The target was protein E6H16_05285, from Archaea.

Target sequence: MTTDPTGKMLTIDQGALLVKKTRQGIETHLDNHRNYDPGPSDGSELWSKRGVFVTITSNGTGTLRGCIGNPQPQHPLIVEAIQAGILAATSDPRFNPITLLEFRLKDCLELTVLSPLEEIHANSVAELKDLVVVGRHGLIVDGYGQSGLLLPQVAVDEGFDEEDFVTNCCLKAGLPPDAWLSGGVKLSRFTGQIFSEEAPNGRTVNKSLDGQR

Starting minibinder sequence: RFLFDLKVEPFPDDEEPTEYIVIEADSDEELVEKFRQVAENAETPEQLRGRWRALYRELQAFYPNLVSDEAKDELWAIHRERMEELKEAARQ

Modelled complex:
Amino acid sequence: MTTDPTGKMLTIDQGALLVKKTRQGIETHLDNHRNYDPGPSDGSELWSKRGVFVTITSNGTGTLRGCIGNPQPQHPLIVEAIQAGILAATSDPRFNPITLLEFRLKDCLELTVLSPLEEIHANSVAELKDLVVVGRHGLIVDGYGQSGLLLPQVAVDEGFDEEDFVTNCCLKAGLPPDAWLSGGVKLSRFTGQIFSEEAPNGRTVNKSLDGQR
Amino acid sequence: RFLFDLKVEPFPDDEEPTEYIVIEADSDEELVEKFRQVAENAETPEQLRGRWRALYRELQAFYPNLVSDEAKDELWAIHRERMEELKEAARQ
Repeated sequence: MTTDPTGKMLTIDQGALLVKKTRQGIETHLDNHRNYDPGPSDGSELWSKRGVFVTITSNGTGTLRGCIGNPQPQHPLIVEAIQAGILAATSDPRFNPITLLEFRLKDCLELTVLSPLEEIHANSVAELKDLVVVGRHGLIVDGYGQSGLLLPQVAVDEGFDEEDFVTNCCLKAGLPPDAWLSGGVKLSRFTGQIFSEEAPNGRTVNKSLDGQR
Repeated sequence: RFLFDLKVEPFPDDEEPTEYIVIEADSDEELVEKFRQVAENAETPEQLRGRWRALYRELQAFYPNLVSDEAKDELWAIHRERMEELKEAARQ
């Protein structure tokens, strides 16, 4: 097994626990707006700062019921996931709020957990092409008090090549299009892991984001 | 049978479309070939990206599972190759 030396991916057991805790948080909120306490930090990856998206779908049909995320986390992963899950269930403007009964009986959770950021160094487009895989990697730029982030799918959606992708990430941050070539700007890449319930409150399975083509 | 009514918008996409392109195809192979023609007649990288974005939106909205993964990969490869050609031409 080979792991990214700058970050740790969640194991299936950690992903399953995250899904379970997120479901408990959502159900607790839907039950009379009570607050769920995930407990104190245990130092595990669940308490590291990671971006996360929570998607709720109807079991059997796959119909979307809500999808909310925070790609630039200010809190530990488990806290961010619970908050995003509550918002996906109650506050996604595309859909009516989900009731507790529906959520328990009909709806499946899917969590997309972003990898830890990996700083990359490219001094040319040729080097950038060696480090960034369009469709797999997302990008973050940080510099001069500014920050910008683009998810992997944005590059495919917009038809960006690697240069376009980093250029637009800089523009998203309010930086010049070539800011990524300067020493005052940090460029980082990331990927994602997907953990899905097979049925409401059922077994969690791990899907590969990049293996879906 | 696929019918794509591509409303090509400039980037950012809050402006009115600048061109309309219709692709009608009876198979993945025909779709790929028709998009090749659309990509080949694009004159700038920006025009090509707009055409790709419109196509990709239609694929995701109306045909998410009807066009094979192999065809989607081929469409993307066409876009990538043509983009490189247009960017190379612009440097000269």

All structures here were computed rather than measured, and every effect on binding is a prediction drawn from them.

Carrying K87F, the binder was predicted to be severely impaired in binding relative to the starting design. K87, on the binder's third helix, had formed salt bridges with the target's D161, E163 and D164. With phenylalanine there, the binder could not be placed reliably on the target. An uncharged ring was probably a poor partner for this cluster of acids, and the starting design remained the running best.

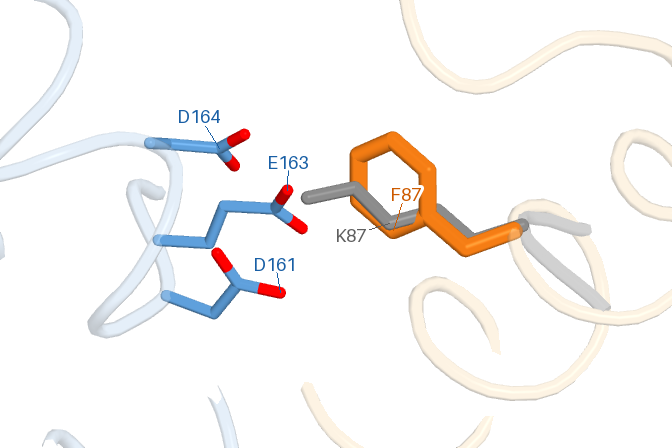
K87F is shown beside target D161, E163 and D164, with the old side chain in gray, the new one in orange and the target's residues in blue. Throughout, dashed lines are the polar contacts of just the one model drawn; the text follows the consensus of the predictions, so the two can differ.

With Y56Q, the modelled complex appeared less stable than the running best. Y56, on the binder's second helix, had rested against target V156 and D157, whereas the mutant's position on the target was uncertain. Glutamine presumably gave up the ring's broad packing surface and offered little in return.

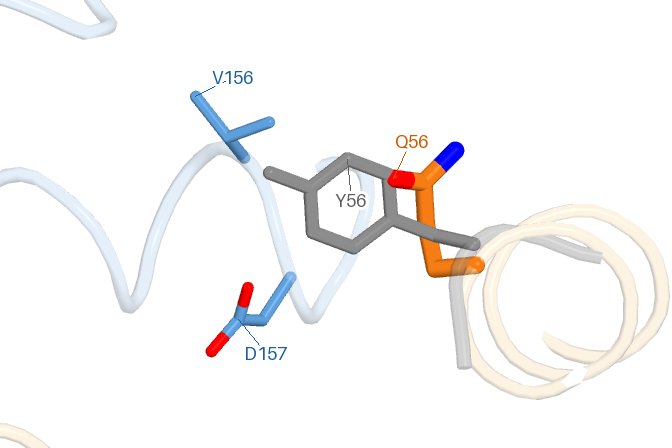
Y56Q is shown with target V156 and D157.

In the R49Q mutant, the predicted interaction with the target was greatly weakened. From the second helix, binder R49 had lain against target G159, F160 and D164 and formed a salt bridge with D164. No dependable arrangement emerged for the shorter, neutral glutamine, suggesting that arginine's reach, its charge or both mattered here.

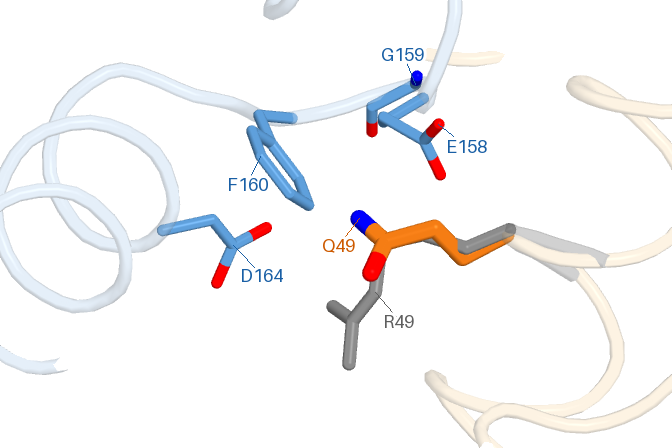
R49Q appears alongside target E158, G159, F160 and D164.

Grafting R80Q onto the running best sharply loosened its computed grip on the target. Binder R80, on the third helix, had paired with target E162, and the mutant had no convincing docked structure. Glutamine can donate hydrogen bonds to a carboxylate but cannot balance its charge, which may explain the loss.

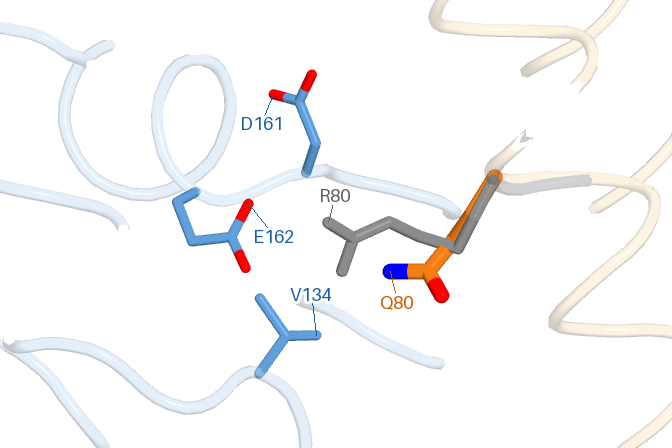
R80Q is drawn with target V134, D161 and E162.

Per the model, binding after M83L moved steeply upward relative to the running best. M83, on the binder's third helix, had only grazed target G159 and D161. Leucine settled against D161, and the binder's nearby R80 began to pack against that residue too. A branched side chain, less flexible than methionine, plausibly made a snugger fit among the salt bridges. This mutant became the running best.

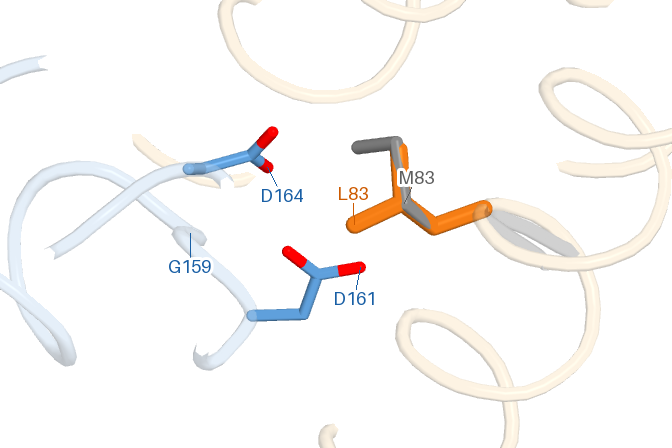
M83L is shown near target G159, D161 and D164.

Carrying R80N, the binder was expected to bind far more poorly than the new running best. Its R80 had both leaned on target D161 and bridged to E162, while asparagine kept no lasting contact with the target. Two neutral amides had now fared badly here, pointing to a need for a long, positively charged side chain.

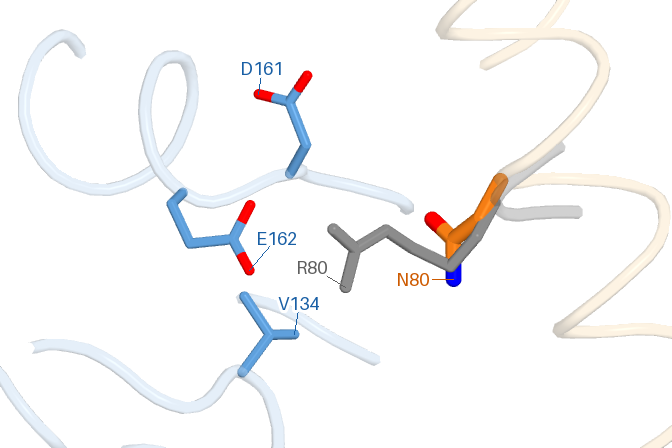
R80N appears with target V134, D161 and E162.

With R53D, the predicted complex appeared much less stable than the running best. R53, on the binder's second helix, had made a salt bridge with target E158, and the mutant could not be positioned with confidence. Reversing the charge likely turned an attraction into a repulsion on an already acidic surface.

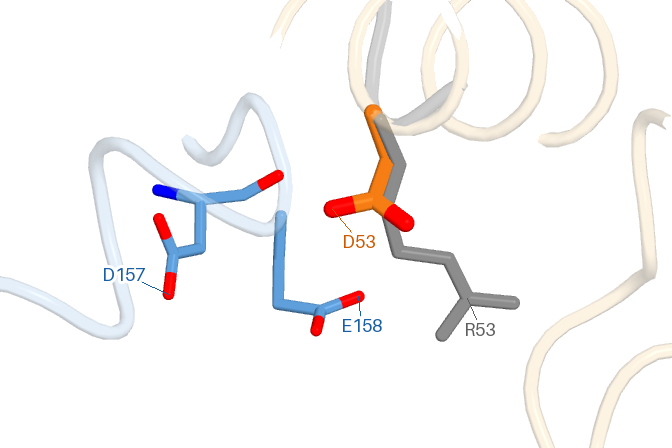
R53D is shown beside target D157 and E158.

In the W52F mutant, the modelled interaction was weakened by a wide margin. Binder W52, also on the second helix, had packed against target G159 and hydrogen-bonded to the backbone of V156. The mutant's placement was unresolved. Phenylalanine is still aromatic, but it is smaller and lacks tryptophan's ring NH, so the cost may have come from the missing hydrogen bond, a poorer fit or both.

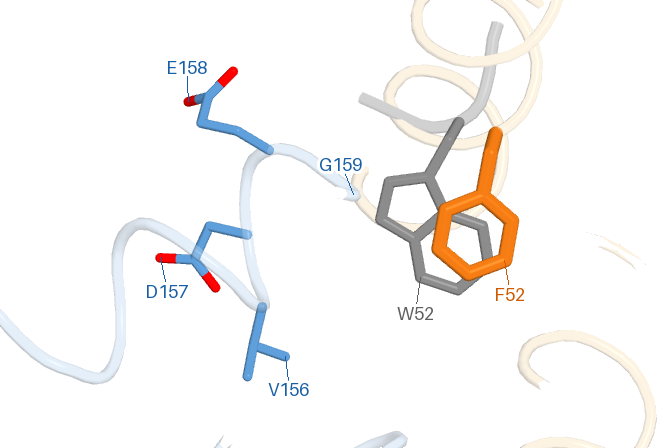
W52F is drawn with target V156, D157, E158 and G159.

Grafting L83Y onto the running best loosened its predicted grip. Like leucine, tyrosine lay against target D161, and it added packing and a hydrogen bond to D164. However, binder R49 lost its packing and salt bridge with D164 and engaged target E158 instead, while binder R80 stopped packing against D161. The larger ring seemed to win its contacts at its neighbours' expense, and leucine was kept.

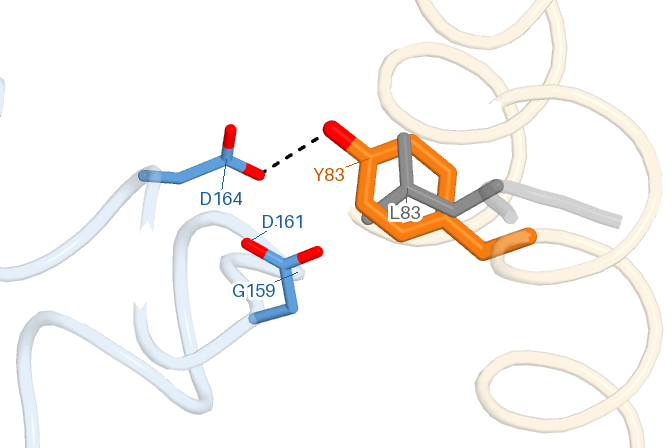
L83Y appears near target G159, D161 and D164.

Computed binding after K87R fell far below that of the running best. Arginine formed salt bridges with the same target residues as lysine had, namely D161, E163 and D164, so the contacts did not explain the drop. Keeping the charge was evidently not enough at this position.

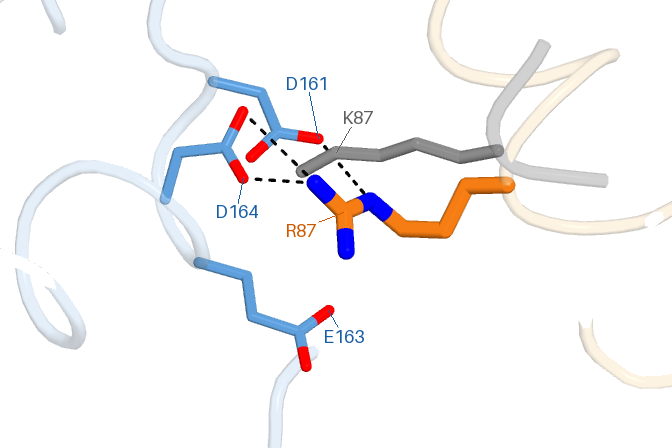
K87R is shown with target D161, E163 and D164.

Carrying L83R, the binder was heavily impaired in predicted binding compared with the running best. Where leucine had nestled against target D161, arginine yielded no trustworthy complex. A positive charge might look attractive beside an aspartate, but this long side chain may have crowded or repelled the binder's own R80 and K87 on the adjacent helical turns.

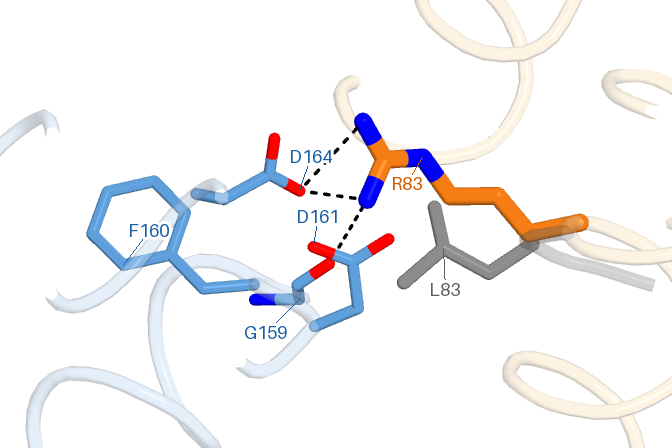
L83R is drawn beside target G159, F160, D161 and D164.

With Y56R, the modelled complex appeared more stable than the running best. Tyrosine had packed against target V156 and D157. Arginine let go of V156 but stayed against D157, formed a salt bridge with it, and hydrogen-bonded to the backbone of target G211 and R213. Binder D69 also gained a salt bridge with R213. Length and charge together apparently let one side chain engage both the acidic patch and the target's C-terminal tail. The running best now carried M83L and Y56R.

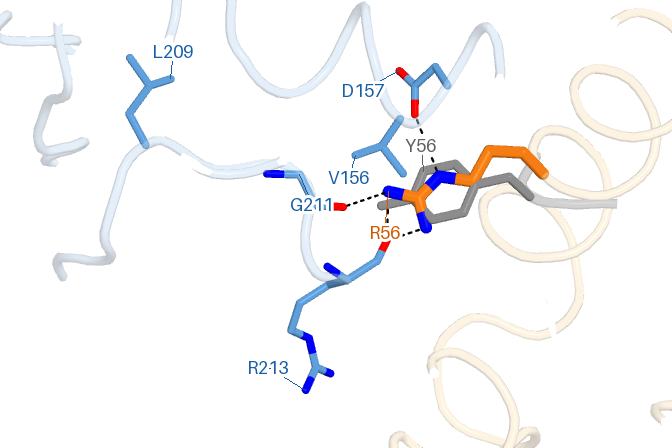
Y56R is shown among target V156, D157, L209, G211 and R213.

In the E40Q mutant, the predicted interaction was preserved at about the level of the running best. Position 40 lay on the binder's first helix, where neither glutamate nor glutamine made a persistent contact with the target. That charge probably mattered little to the interface, and the edit was not carried forward.

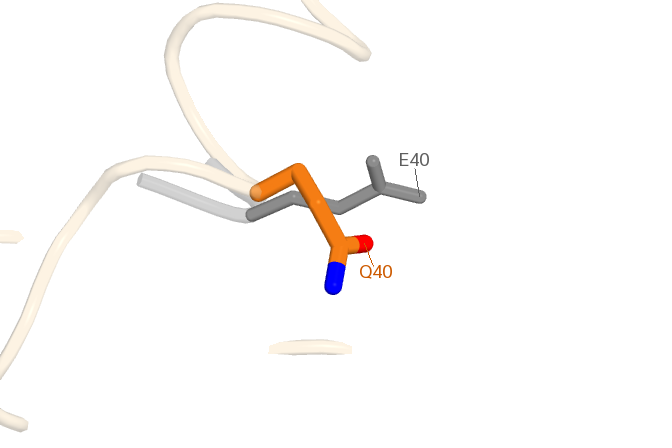
E40Q is shown with no target residue near enough to be drawn.

Grafting P64W onto the running best loosened its modelled hold on the target. Neither residue steadily touched the target from this binder loop, yet the binder shifted, and its R56 traded a hydrogen bond to the backbone of target G211 for one to Q212. Replacing a rigid proline with a bulky tryptophan may have altered the loop and acted on the interface indirectly.

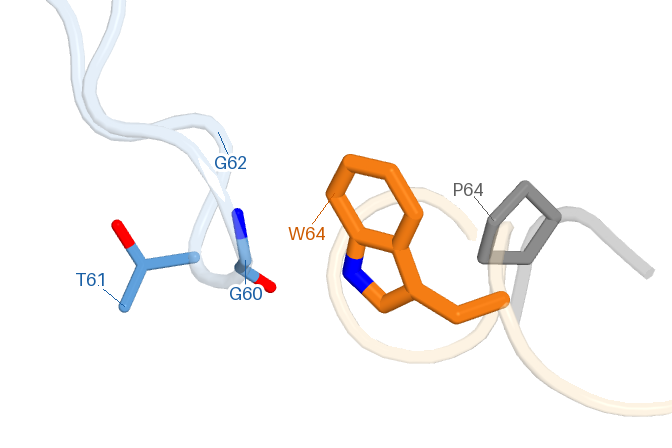
P64W appears with target G60, T61 and G62.

Per the model, binding after L83M moved downward from the running best. The restored methionine made no sustained contact where leucine had met target D161. Binder R80 also lost its packing against D161, and binder R49 lost its packing and salt bridge with target D164. New contacts from binder R56 to target V156 and from binder W76 to target Q212 apparently did not compensate, so leucine kept its advantage with R56 present.

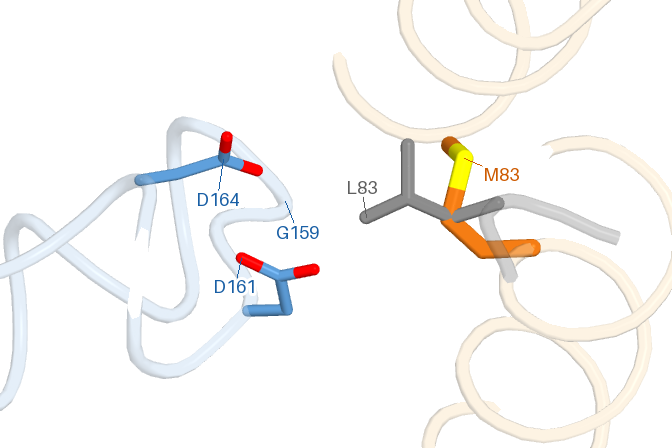
L83M is drawn near target G159, D161 and D164.

Carrying L83I, the binder was predicted to bind much more weakly than the running best. Isoleucine only brushed target D161, against which leucine had packed. The binder shifted, and its R49 no longer packed against target D164. The two side chains are isomers, but isoleucine branches closer to the backbone, which suggested that shape mattered here beyond size or hydrophobicity.

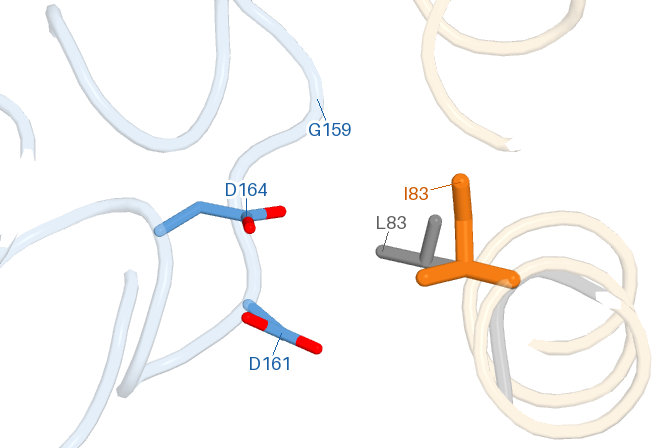
L83I is shown beside target G159, D161 and D164.

With K87Y, the computed complex appeared far less stable than the running best. Lysine had bridged to target D161, E163 and D164, and with tyrosine no reliable binding arrangement was found. Taken with the phenylalanine and arginine mutants, this suggested that the acidic cluster suited lysine's compact charged tip on a flexible chain.

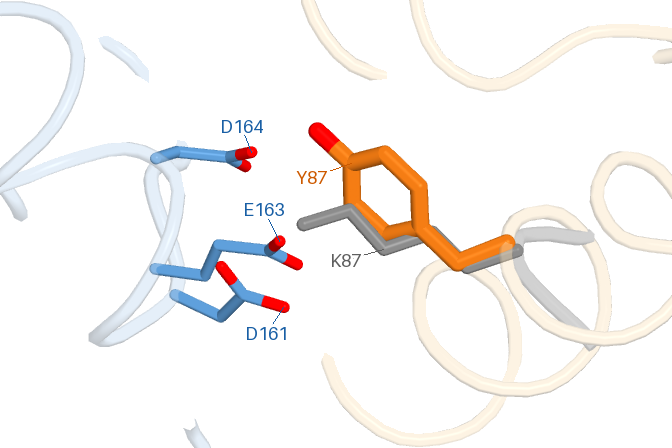
K87Y appears alongside target D161, E163 and D164.

The best design overall carried M83L and Y56R. It was predicted to bind far better than the starting design, and its interface was modelled with confidence.

Final sequence: RFLFDLKVEPFPDDEEPTEYIVIEADSDEELVEKFRQVAENAETPEQLRGRWRALRRELQAFYPNLVSDEAKDELWAIHRERLEELKEAARQ

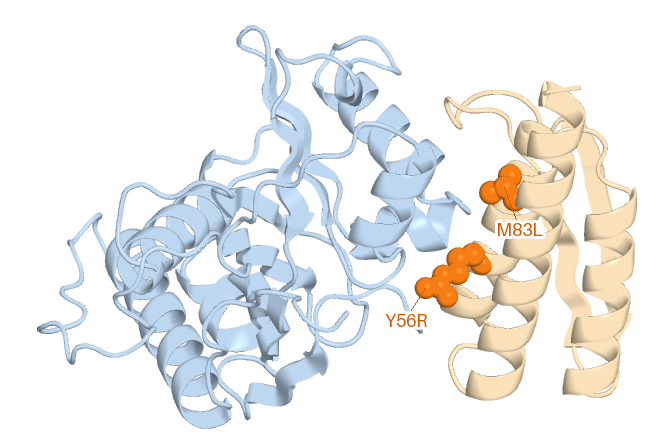
The whole final complex is shown with the target in pale blue, the binder in pale orange and the side chains changed by M83L and Y56R as orange spheres.

What the predictions favored was a pair of binder helices presenting positive charges to the target's acidic stretch from D157 to D164. Binder R49 paired with target D164, R53 with E158, R80 with E162, and R56 with D157 while also reaching the target's tail. At binder position 87, facing target D161, E163 and D164, lysine did best, even against arginine.

Between those charges, the predictions favored a close fit: leucine at binder position 83 against target D161, and tryptophan at position 52, lying on target G159 and hydrogen-bonding to the backbone of V156. Binder W76 and H79 also lay against G159, and binder D69 and E84 paired with target R213 and K129 respectively, although no edit tested those four binder positions.

The changes to avoid, by these predictions, were neutralizing or reversing the binder's positive charges at the interface, shrinking W52 to phenylalanine, putting glutamine at position 56, replacing the loop's P64 with tryptophan, and exchanging L83 for a bulkier, more flexible or differently branched side chain.